# Antibody Fv variants against a Rieske domain-containing protein

The antibody covers a surface of strands and loops on a Rieske domain-containing protein from Aspergillaceae. Its VH domain lies over hydrophobic and acidic strand residues and an arginine-bearing loop, while VL meets loop histidines and a tyrosine.

Target sequence: MNPFTRATAAWHLVGLASEFPSIDDDNRIVPRCKAFNIPKTNGAIEPVEDIDLPGELKDQVLVFKYKGKYHAIDHQCPHSSFPLSRGNLFDIEDFGIVLSAGLTCPKHGWSFDIFSGRADRGNYTLKVWEVQLRDSSAPESTDQEVWL

Starting design: VH: EVQLVESGGGLVQPGGSLRLSCAASGFTFSKFRMNWVRQAPGKGLEWVGEIGNRLFKLTTHYAESVKGRFTISRDDSKNSLYLQMNSLKTEDTAVYYCARGAYGYDIYTSIFDHEMPWGQGTTVTVSS VL: DIVMTQTPLSLSVTPGQPASISCKSSQSLLDSDGKSDLNWVLQKPGQSPQRLIYEASNRDSGVPDRFSGSGSGTDFTLKISRVEAEDVGVYYCMQSIFGLTFGQGTKLEIK

Structure prediction before any mutation:
Amino acid sequence: MNPFTRATAAWHLVGLASEFPSIDDDNRIVPRCKAFNIPKTNGAIEPVEDIDLPGELKDQVLVFKYKGKYHAIDHQCPHSSFPLSRGNLFDIEDFGIVLSAGLTCPKHGWSFDIFSGRADRGNYTLKVWEVQLRDSSAPESTDQEVWL
Amino acid sequence: EVQLVESGGGLVQPGGSLRLSCAASGFTFSKFRMNWVRQAPGKGLEWVGEIGNRLFKLTTHYAESVKGRFTISRDDSKNSLYLQMNSLKTEDTAVYYCARGAYGYDIYTSIFDHEMPWGQGTTVTVSS
Amino acid sequence: DIVMTQTPLSLSVTPGQPASISCKSSQSLLDSDGKSDLNWVLQKPGQSPQRLIYEASNRDSGVPDRFSGSGSGTDFTLKISRVEAEDVGVYYCMQSIFGLTFGQGTKLEIK
């Protein structure tokens, strides 16, 4: 889905901010992620109950927090169709300065920038979904809503 | 113009060591994956291994025939790729080529380059 | 490990005649968007290898249009519509989905 098509799509509540612990000290996405099947029409988003048995990965979005920043990406590797929840996260650094973050798919070892979707090799793009944090509608709540 | 020039080949005894170099010019070396490929006399091309760019942690992968004996490294400040070959065997006798990956990576733009330039090769002979 | 198998291993062609080289991969090279990570490489006598075709069917810059690649998944073909004297050399198919693995090579000669 290109960015202009995404701008016309319905937004979905995927959870509260407290439900997404930050991945900080290791590089594994599971179990600190959630996956969702995105409806093709104006329907409700469907959470994936068991990330290890995700079913068909087409139209499935993986949501997680890495070093304090929320990310949403296609669950399916654009190169191999392998589930990216089994991949490994890393910082993209130059001269000690963190510039971005990446994810390595374990099937063939291809890596993708999780901010831009760009691959480290080949002409493939990982779809990166926009994530919004919204204040709770309950005025006494300090938790934020995570929207996709 | 893109150039890759290998050096460091020579005659070495079985069990010995040798270090090959590949000098790169005409492109931003640090943004590209690099490969070593070899060709034994009268034989076809055989991939030796690869090394990723600096932004993707210089990840290396090796053909099974050389794992544990060969090490690929690079020095982006010198635009140079290296192959350290240890515990050499007679079957390592070959012309060794360096080859650039087809794509570079840049944080701000995609670099799409369809070319896969190769060097001219350097000859390694492993013989008693 | 991915095994690449080429046929024929040698080909002798009268100038102006067509040539065809087949390549079979032991595993599918098809990616999720329907492209195949299959390349064709030519090594002319006394020269370094050079890539001719990428993604099964796309010609590299400067490659004459008499060269065409086709196929998908596991079965691939390189065709030369009219062989010229400068086409002499060894042609390799090469997969690029996981490392680089080459076929055995096809030696093209002029009769």

All structures and outcomes here are computed, so experiments might show different effects. Binder residues are marked VH or VL, and unmarked residues belong to the target. Numbering runs sequentially along each chain.

## 1. VH Tyr108Asp

With VH Tyr108Asp, predicted binding stays where it was. Both residues hydrogen-bond to target Arg118 through their backbone, suggesting that this CDR-H3 ring is dispensable. The starting design remains the best design so far.

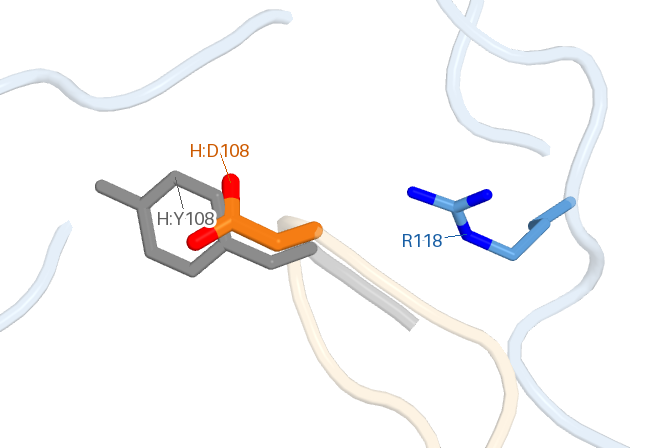
VH Tyr108Asp beside target Arg118, with the old side chain gray, the new one orange and the target blue. Only one of the repeated predictions is pictured each time, with dashes for its possible hydrogen bonds; the description keeps to bonds found in a majority of the models.

## 2. VH Phe56Lys, Lys57Trp and Tyr103Val

Per the model, combining VH Phe56Lys, Lys57Trp and Tyr103Val probably impairs recognition severely. In CDR-H2, VH Phe56 originally rests against Phe90, Ile92, Ser111 and Asp120, and VH Lys57 against Phe90. In CDR-H3, VH Tyr103 covers Gly122 and Asn123. The mutant cannot be placed reliably. Disrupted hydrophobic packing is a plausible cause, but no single swap can be blamed.

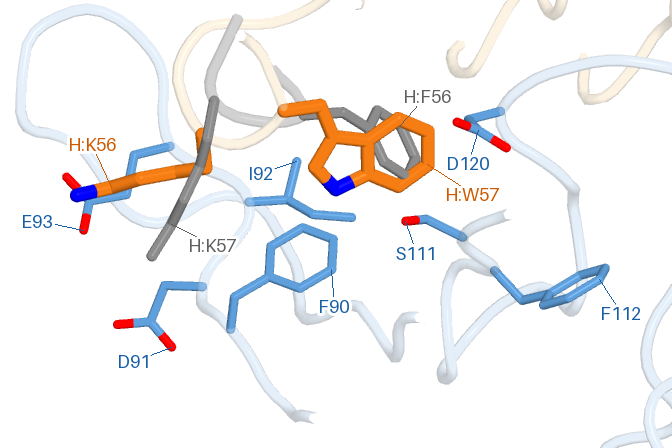
VH Phe56Lys and Lys57Trp laid onto the earlier pose, near target Phe90, Ile92, Ser111 and Asp120.

## 3. VL Phe98Ser

Our model estimates that VL Phe98Ser leaves binding about the same. Serine keeps this CDR-L3 position's contact with His108, so a large ring seems unnecessary. Elsewhere, the VH Asp106 backbone gains a hydrogen bond to Arg118. The swap is not kept.

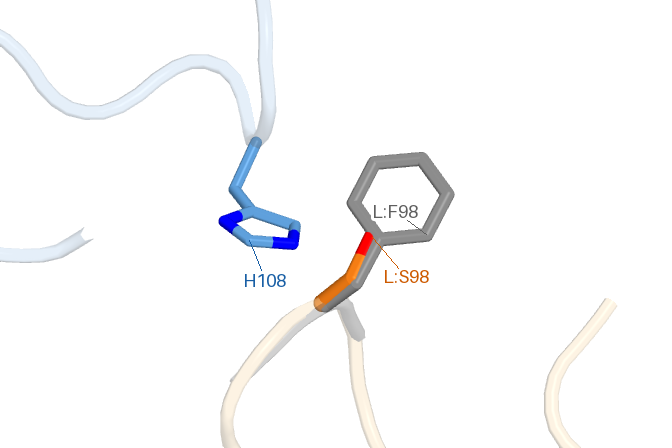
VL Phe98Ser beside target His108.

## 4. VH Asp106Trp

VH Asp106Trp is worth a look, because it impairs predicted binding. The CDR-H3 aspartate only grazes Arg118, and the mutant has no dependable pose, so contacts do not explain the loss. A bulky indole may disturb the loop's shape.

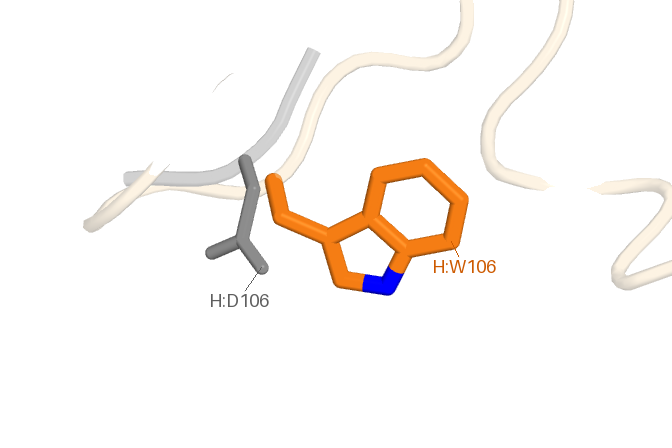
VH Asp106Trp, with no target residue close enough to draw.

## 5. VH Lys57Ala

When it comes to VH Lys57Ala, predicted binding gets far worse. Alanine lacks the long hydrocarbon stem that lysine lays against Phe90, and also a charge that may suit the acidic stretch from Asp91 to Asp94. Either could matter, though the mutant's placement is too uncertain to tell.

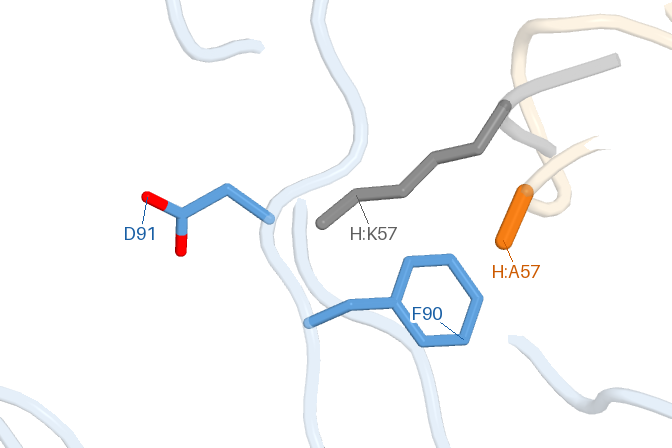
VH Lys57Ala beside target Phe90 and Asp91.

## 6. VL Phe98Asn

Per the model, VL Phe98Asn probably leaves recognition intact. Asparagine sits against His108 as phenylalanine and serine do, again suggesting tolerance of different sizes and polarities. The starting design is still the best design so far.

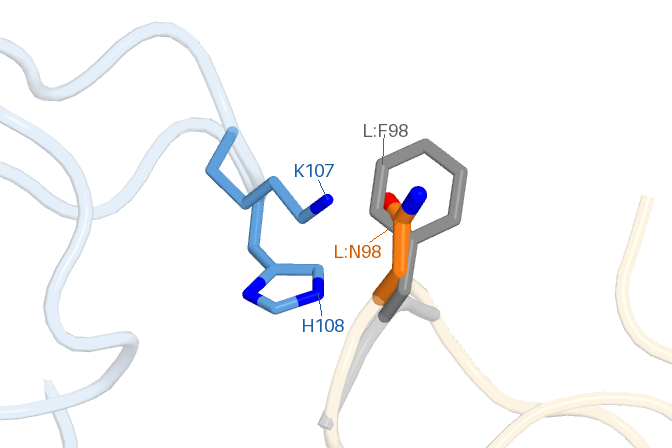
VL Phe98Asn near target Lys107 and His108.

## 7. VL Asp31Asn

Our model estimates that VL Asp31Asn boosts binding. The CDR-L1 aspartate lies against His79 and Tyr124 but hydrogen-bonds only to the tyrosine. Asparagine keeps the packing and bonds to both, plausibly because its amide can donate as well as accept hydrogen bonds. This mutant becomes the best design so far.

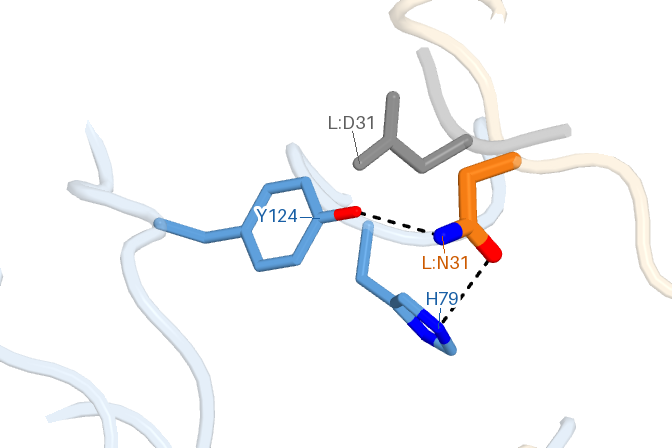
VL Asp31Asn beside target His79 and Tyr124.

## 8. VH Tyr108Asp, VL Asp37Thr and VL Ile97His

The combination of VH Tyr108Asp, VL Asp37Thr and VL Ile97His merits a look, because it hardly moves predicted binding. The backbone hydrogen bonds from VH 108 to Arg118 and from VL 97 to Trp110 disappear. VL 37 trades its bond to His79 for packing against Tyr124, and VL Asn31 also loses its His79 bond. VL His97 forms a new one to His79, which may partly compensate. None of these swaps is kept.

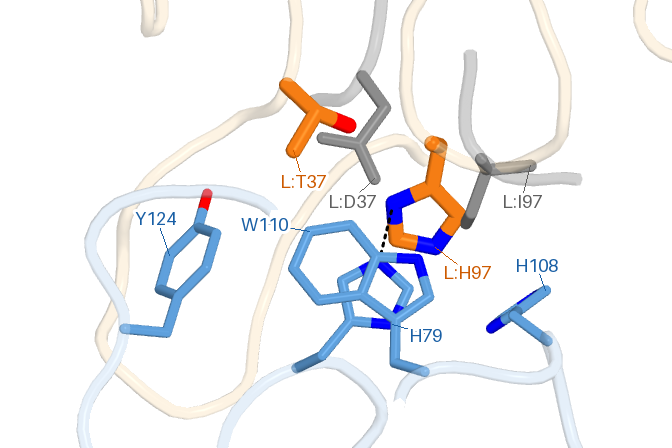
VL Ile97His and Asp37Thr among target His79, His108, Trp110 and Tyr124.

## 9. VH Phe112Met

With VH Phe112Met, computed binding stays about level. The CDR-H3 phenylalanine makes no lasting target contact and methionine only brushes Asn123, so the position appears peripheral. Phenylalanine stays.

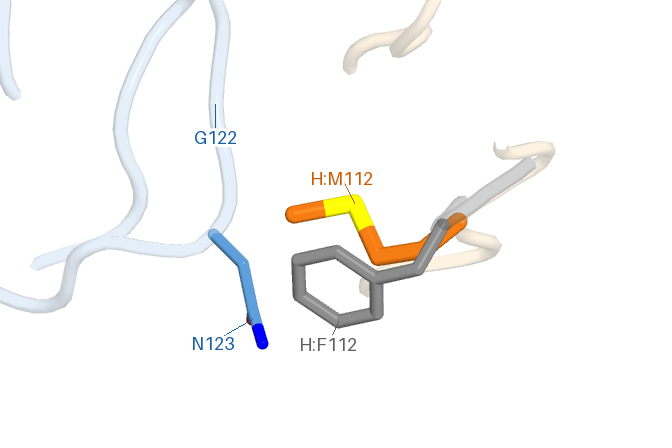
VH Phe112Met near target Gly122 and Asn123.

## 10. VL Ser96Ile

Per the model, VL Ser96Ile probably impairs recognition. The CDR-L3 serine only skims Trp110, and isoleucine makes no stable contact. However, VL Asn31 loses its bond and packing with His79, and VL Asp33 its packing with Tyr124. The branched side chain may push CDR-L1 out of place, and serine stays.

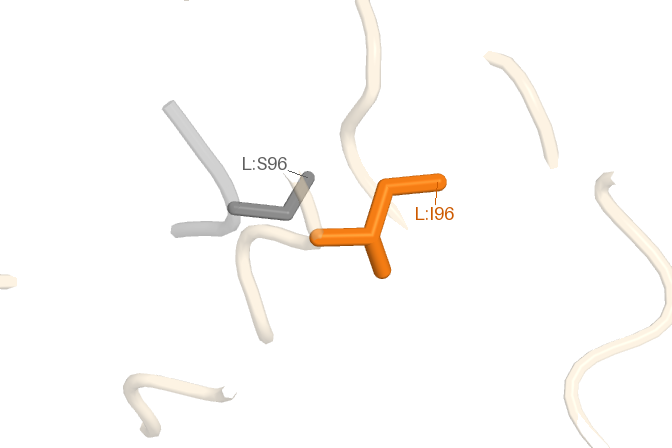
VL Ser96Ile, with the old binder laid onto the new pose and no target residue close enough to draw.

## 11. VH Asn53Met

Our model estimates that VH Asn53Met strengthens binding. The CDR-H2 asparagine has no persistent target contact, whereas methionine settles against Asp120, the salt-bridge partner of VH Arg33. Its longer, flexible side chain likely spans a gap. The swap is carried forward.

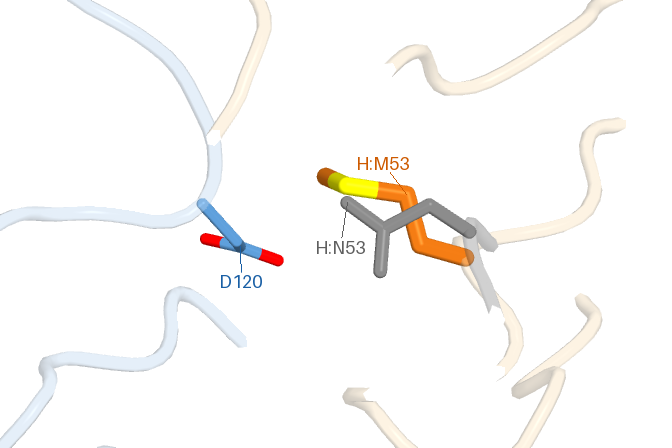
VH Asn53Met beside target Asp120.

## 12. VH Thr109Glu, VL Ser32Ile and VL Glu55Tyr

The set of VH Thr109Glu, VL Ser32Ile and VL Glu55Tyr is worth a look, because it improves predicted binding. VL Ile32 gives up serine's hydrogen bond to the Pro78 backbone, but keeps the backbone bond with His79 and extends its packing from Ser81 to Gln76, Pro78, His79 and Ser80.

In CDR-L2, where glutamate scarcely reaches Asn123, VL Tyr55 bonds to that residue's backbone and lies against it and Tyr124. VH 109 remains marginal to Arg118, and VH Phe56 loses contact with Ile92. Broader VL coverage probably explains the gain, although this mutant isolates no swap. All three enter the best design so far.

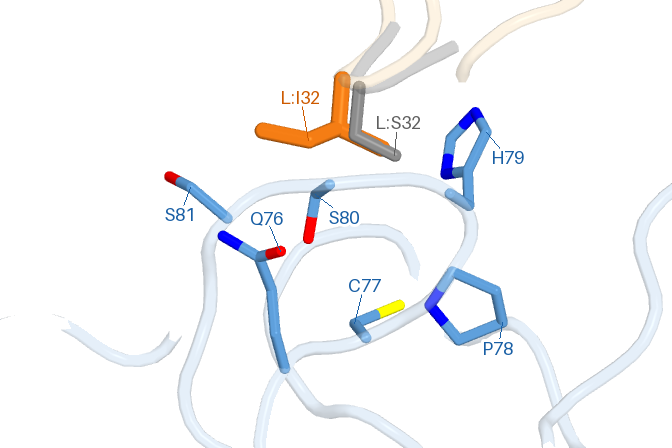
VL Ser32Ile beside the target loop from Gln76 to Ser81.

## 13. VL Asp33Gly, Tyr55His and Ile97Val

When it comes to VL Asp33Gly, Tyr55His and Ile97Val together, predicted binding gets worse. Glycine loses aspartate's bond and packing with Tyr124, histidine only grazes Asn123 and Tyr124, and VL Ile32 lets go of His79. Valine retains the contacts with His79, His108 and Trp110. Reduced loop coverage may be responsible, despite a new bond from VL Asp37 to Tyr124.

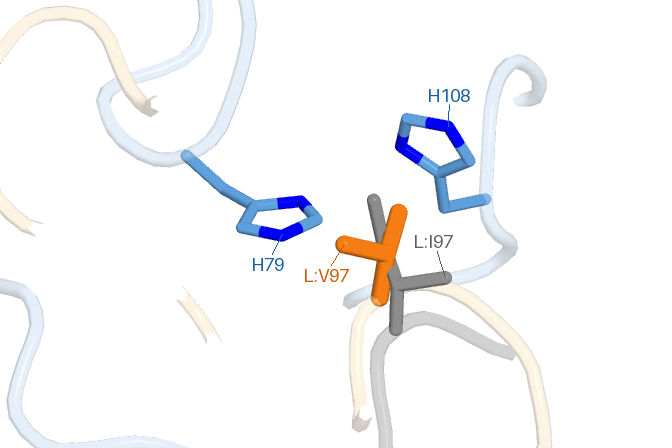
VL Ile97Val beside target His79 and His108.

## 14. VL Tyr55Arg

Per the model, VL Tyr55Arg probably weakens recognition. Arginine hydrogen-bonds to Asn123 but lacks tyrosine's packing against Asn123 and Tyr124. VH Tyr103 and VH Ile107 also lose contact with Asn123 and Ser100, respectively. A hydrogen bond alone apparently cannot replace the broad ring.

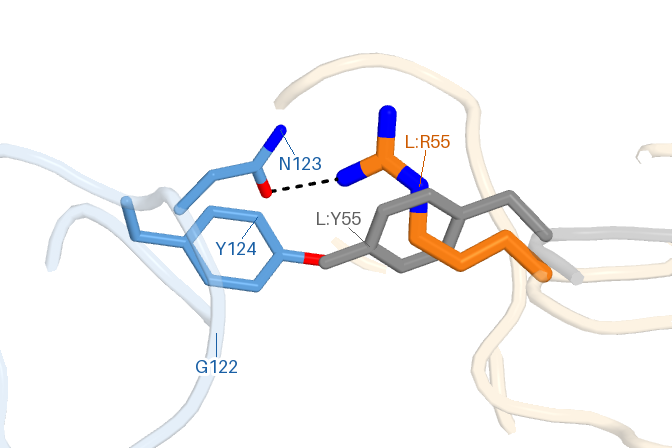
VL Tyr55Arg near target Gly122, Asn123 and Tyr124.

## 15. VL Ile97Lys

Our model estimates that VL Ile97Lys diminishes binding. Lysine preserves the packing with His79 and His108 and the backbone bond to Trp110, so its own contacts do not explain the decline. VL Tyr55 does slip off Tyr124, and a positive charge may sit poorly between the histidines.

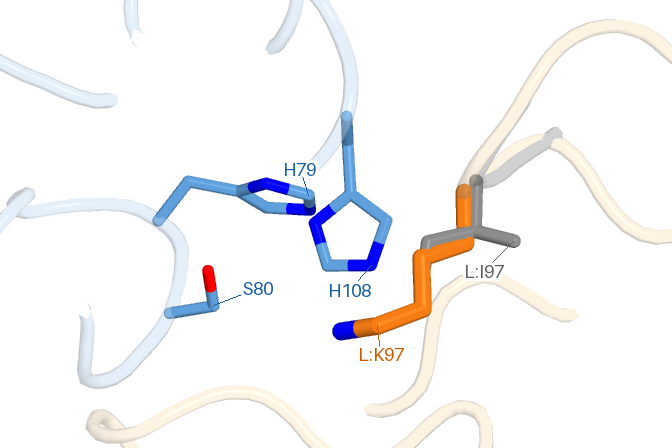
VL Ile97Lys near target His79, Ser80 and His108.

## 16. VL Asn31Gly

VL Asn31Gly deserves a look, because it lowers predicted binding. Glycine loses the hydrogen bonds and close packing with His79 and Tyr124. VL Ile32 also releases His79, and VL Tyr55 releases Tyr124, suggesting that asparagine helps organize the surrounding contacts.

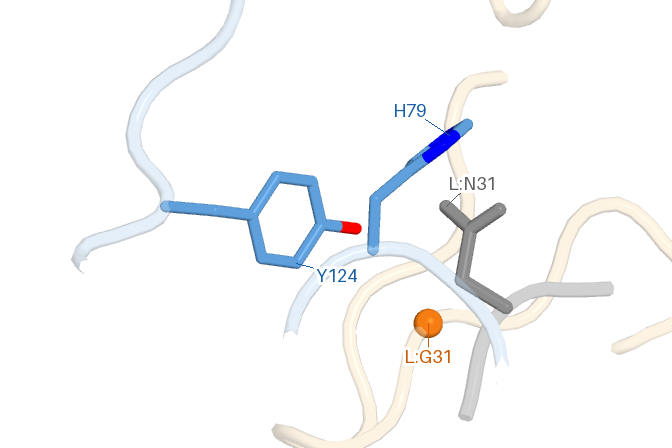
VL Asn31Gly beside target His79 and Tyr124.

## 17. VH Tyr103Phe, VH Tyr108Gly and VL Ile32Ser

With VH Tyr103Phe, VH Tyr108Gly and VL Ile32Ser, modelled binding gets worse. VH Phe103 still covers Gly122 and Asn123 but no longer Arg121. The backbone bonds from VH 107 and 108 to Arg118 vanish, perhaps because glycine loosens the loop. VL Ser32 regains its bond to the Pro78 backbone but loses isoleucine's broad packing. These effects cannot be separated.

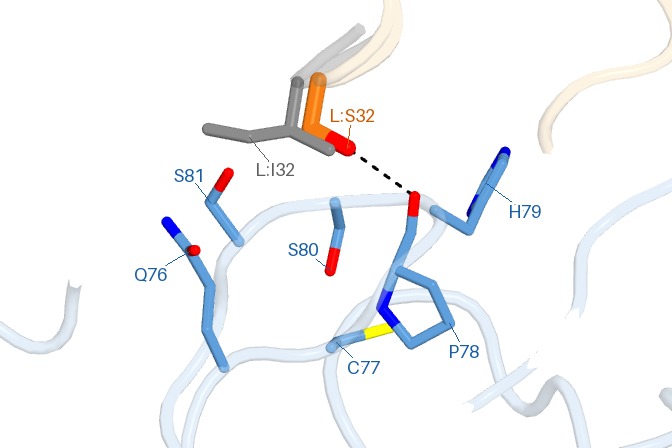
VL Ile32Ser beside the target loop from Gln76 to Ser81.

## The resulting design and the target's preferences

Mutant 12 is the overall best, carrying VH Asn53Met and Thr109Glu with VL Asp31Asn, Ser32Ile and Glu55Tyr. Its predicted binding is far better than the starting design's, with moderate confidence in the modelled interface.

Final design: VH: EVQLVESGGGLVQPGGSLRLSCAASGFTFSKFRMNWVRQAPGKGLEWVGEIGMRLFKLTTHYAESVKGRFTISRDDSKNSLYLQMNSLKTEDTAVYYCARGAYGYDIYESIFDHEMPWGQGTTVTVSS VL: DIVMTQTPLSLSVTPGQPASISCKSSQSLLNIDGKSDLNWVLQKPGQSPQRLIYYASNRDSGVPDRFSGSGSGTDFTLKISRVEAEDVGVYYCMQSIFGLTFGQGTKLEIK

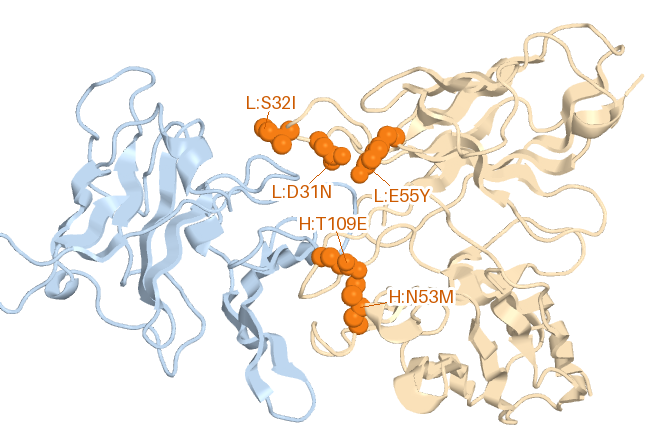
The final complex, with the target pale blue, the binder pale orange and side chains that differ from the start as orange spheres.

In VL, the predictions favor close coverage of target His79 and Tyr124: a hydrogen-bonding amide at 31, tyrosine at 55 and, on evidence from combined swaps, a branched hydrophobe at 32 and aspartate at 33. VL 96 is better kept small and VL 97 uncharged, while VL 98 tolerates smaller polar residues.

In VH, they favor a long, flexible hydrophobe at 53 and lysine at 57, which in the final model lies against Phe90, bonds to the Asp91 backbone and pairs with Glu93. Aromatics at VH 56, 103 and 105 supply packing, and VH Arg33, Glu50 and Arg54 form salt bridges with target Asp120, Arg121 and Asp94, respectively, though none of these is tested alone.

The predictions argue against alanine at VH 57, tryptophan at VH 106, glycine at VL 31, isoleucine at VL 96, and long, positively charged side chains at VL 55 or 97.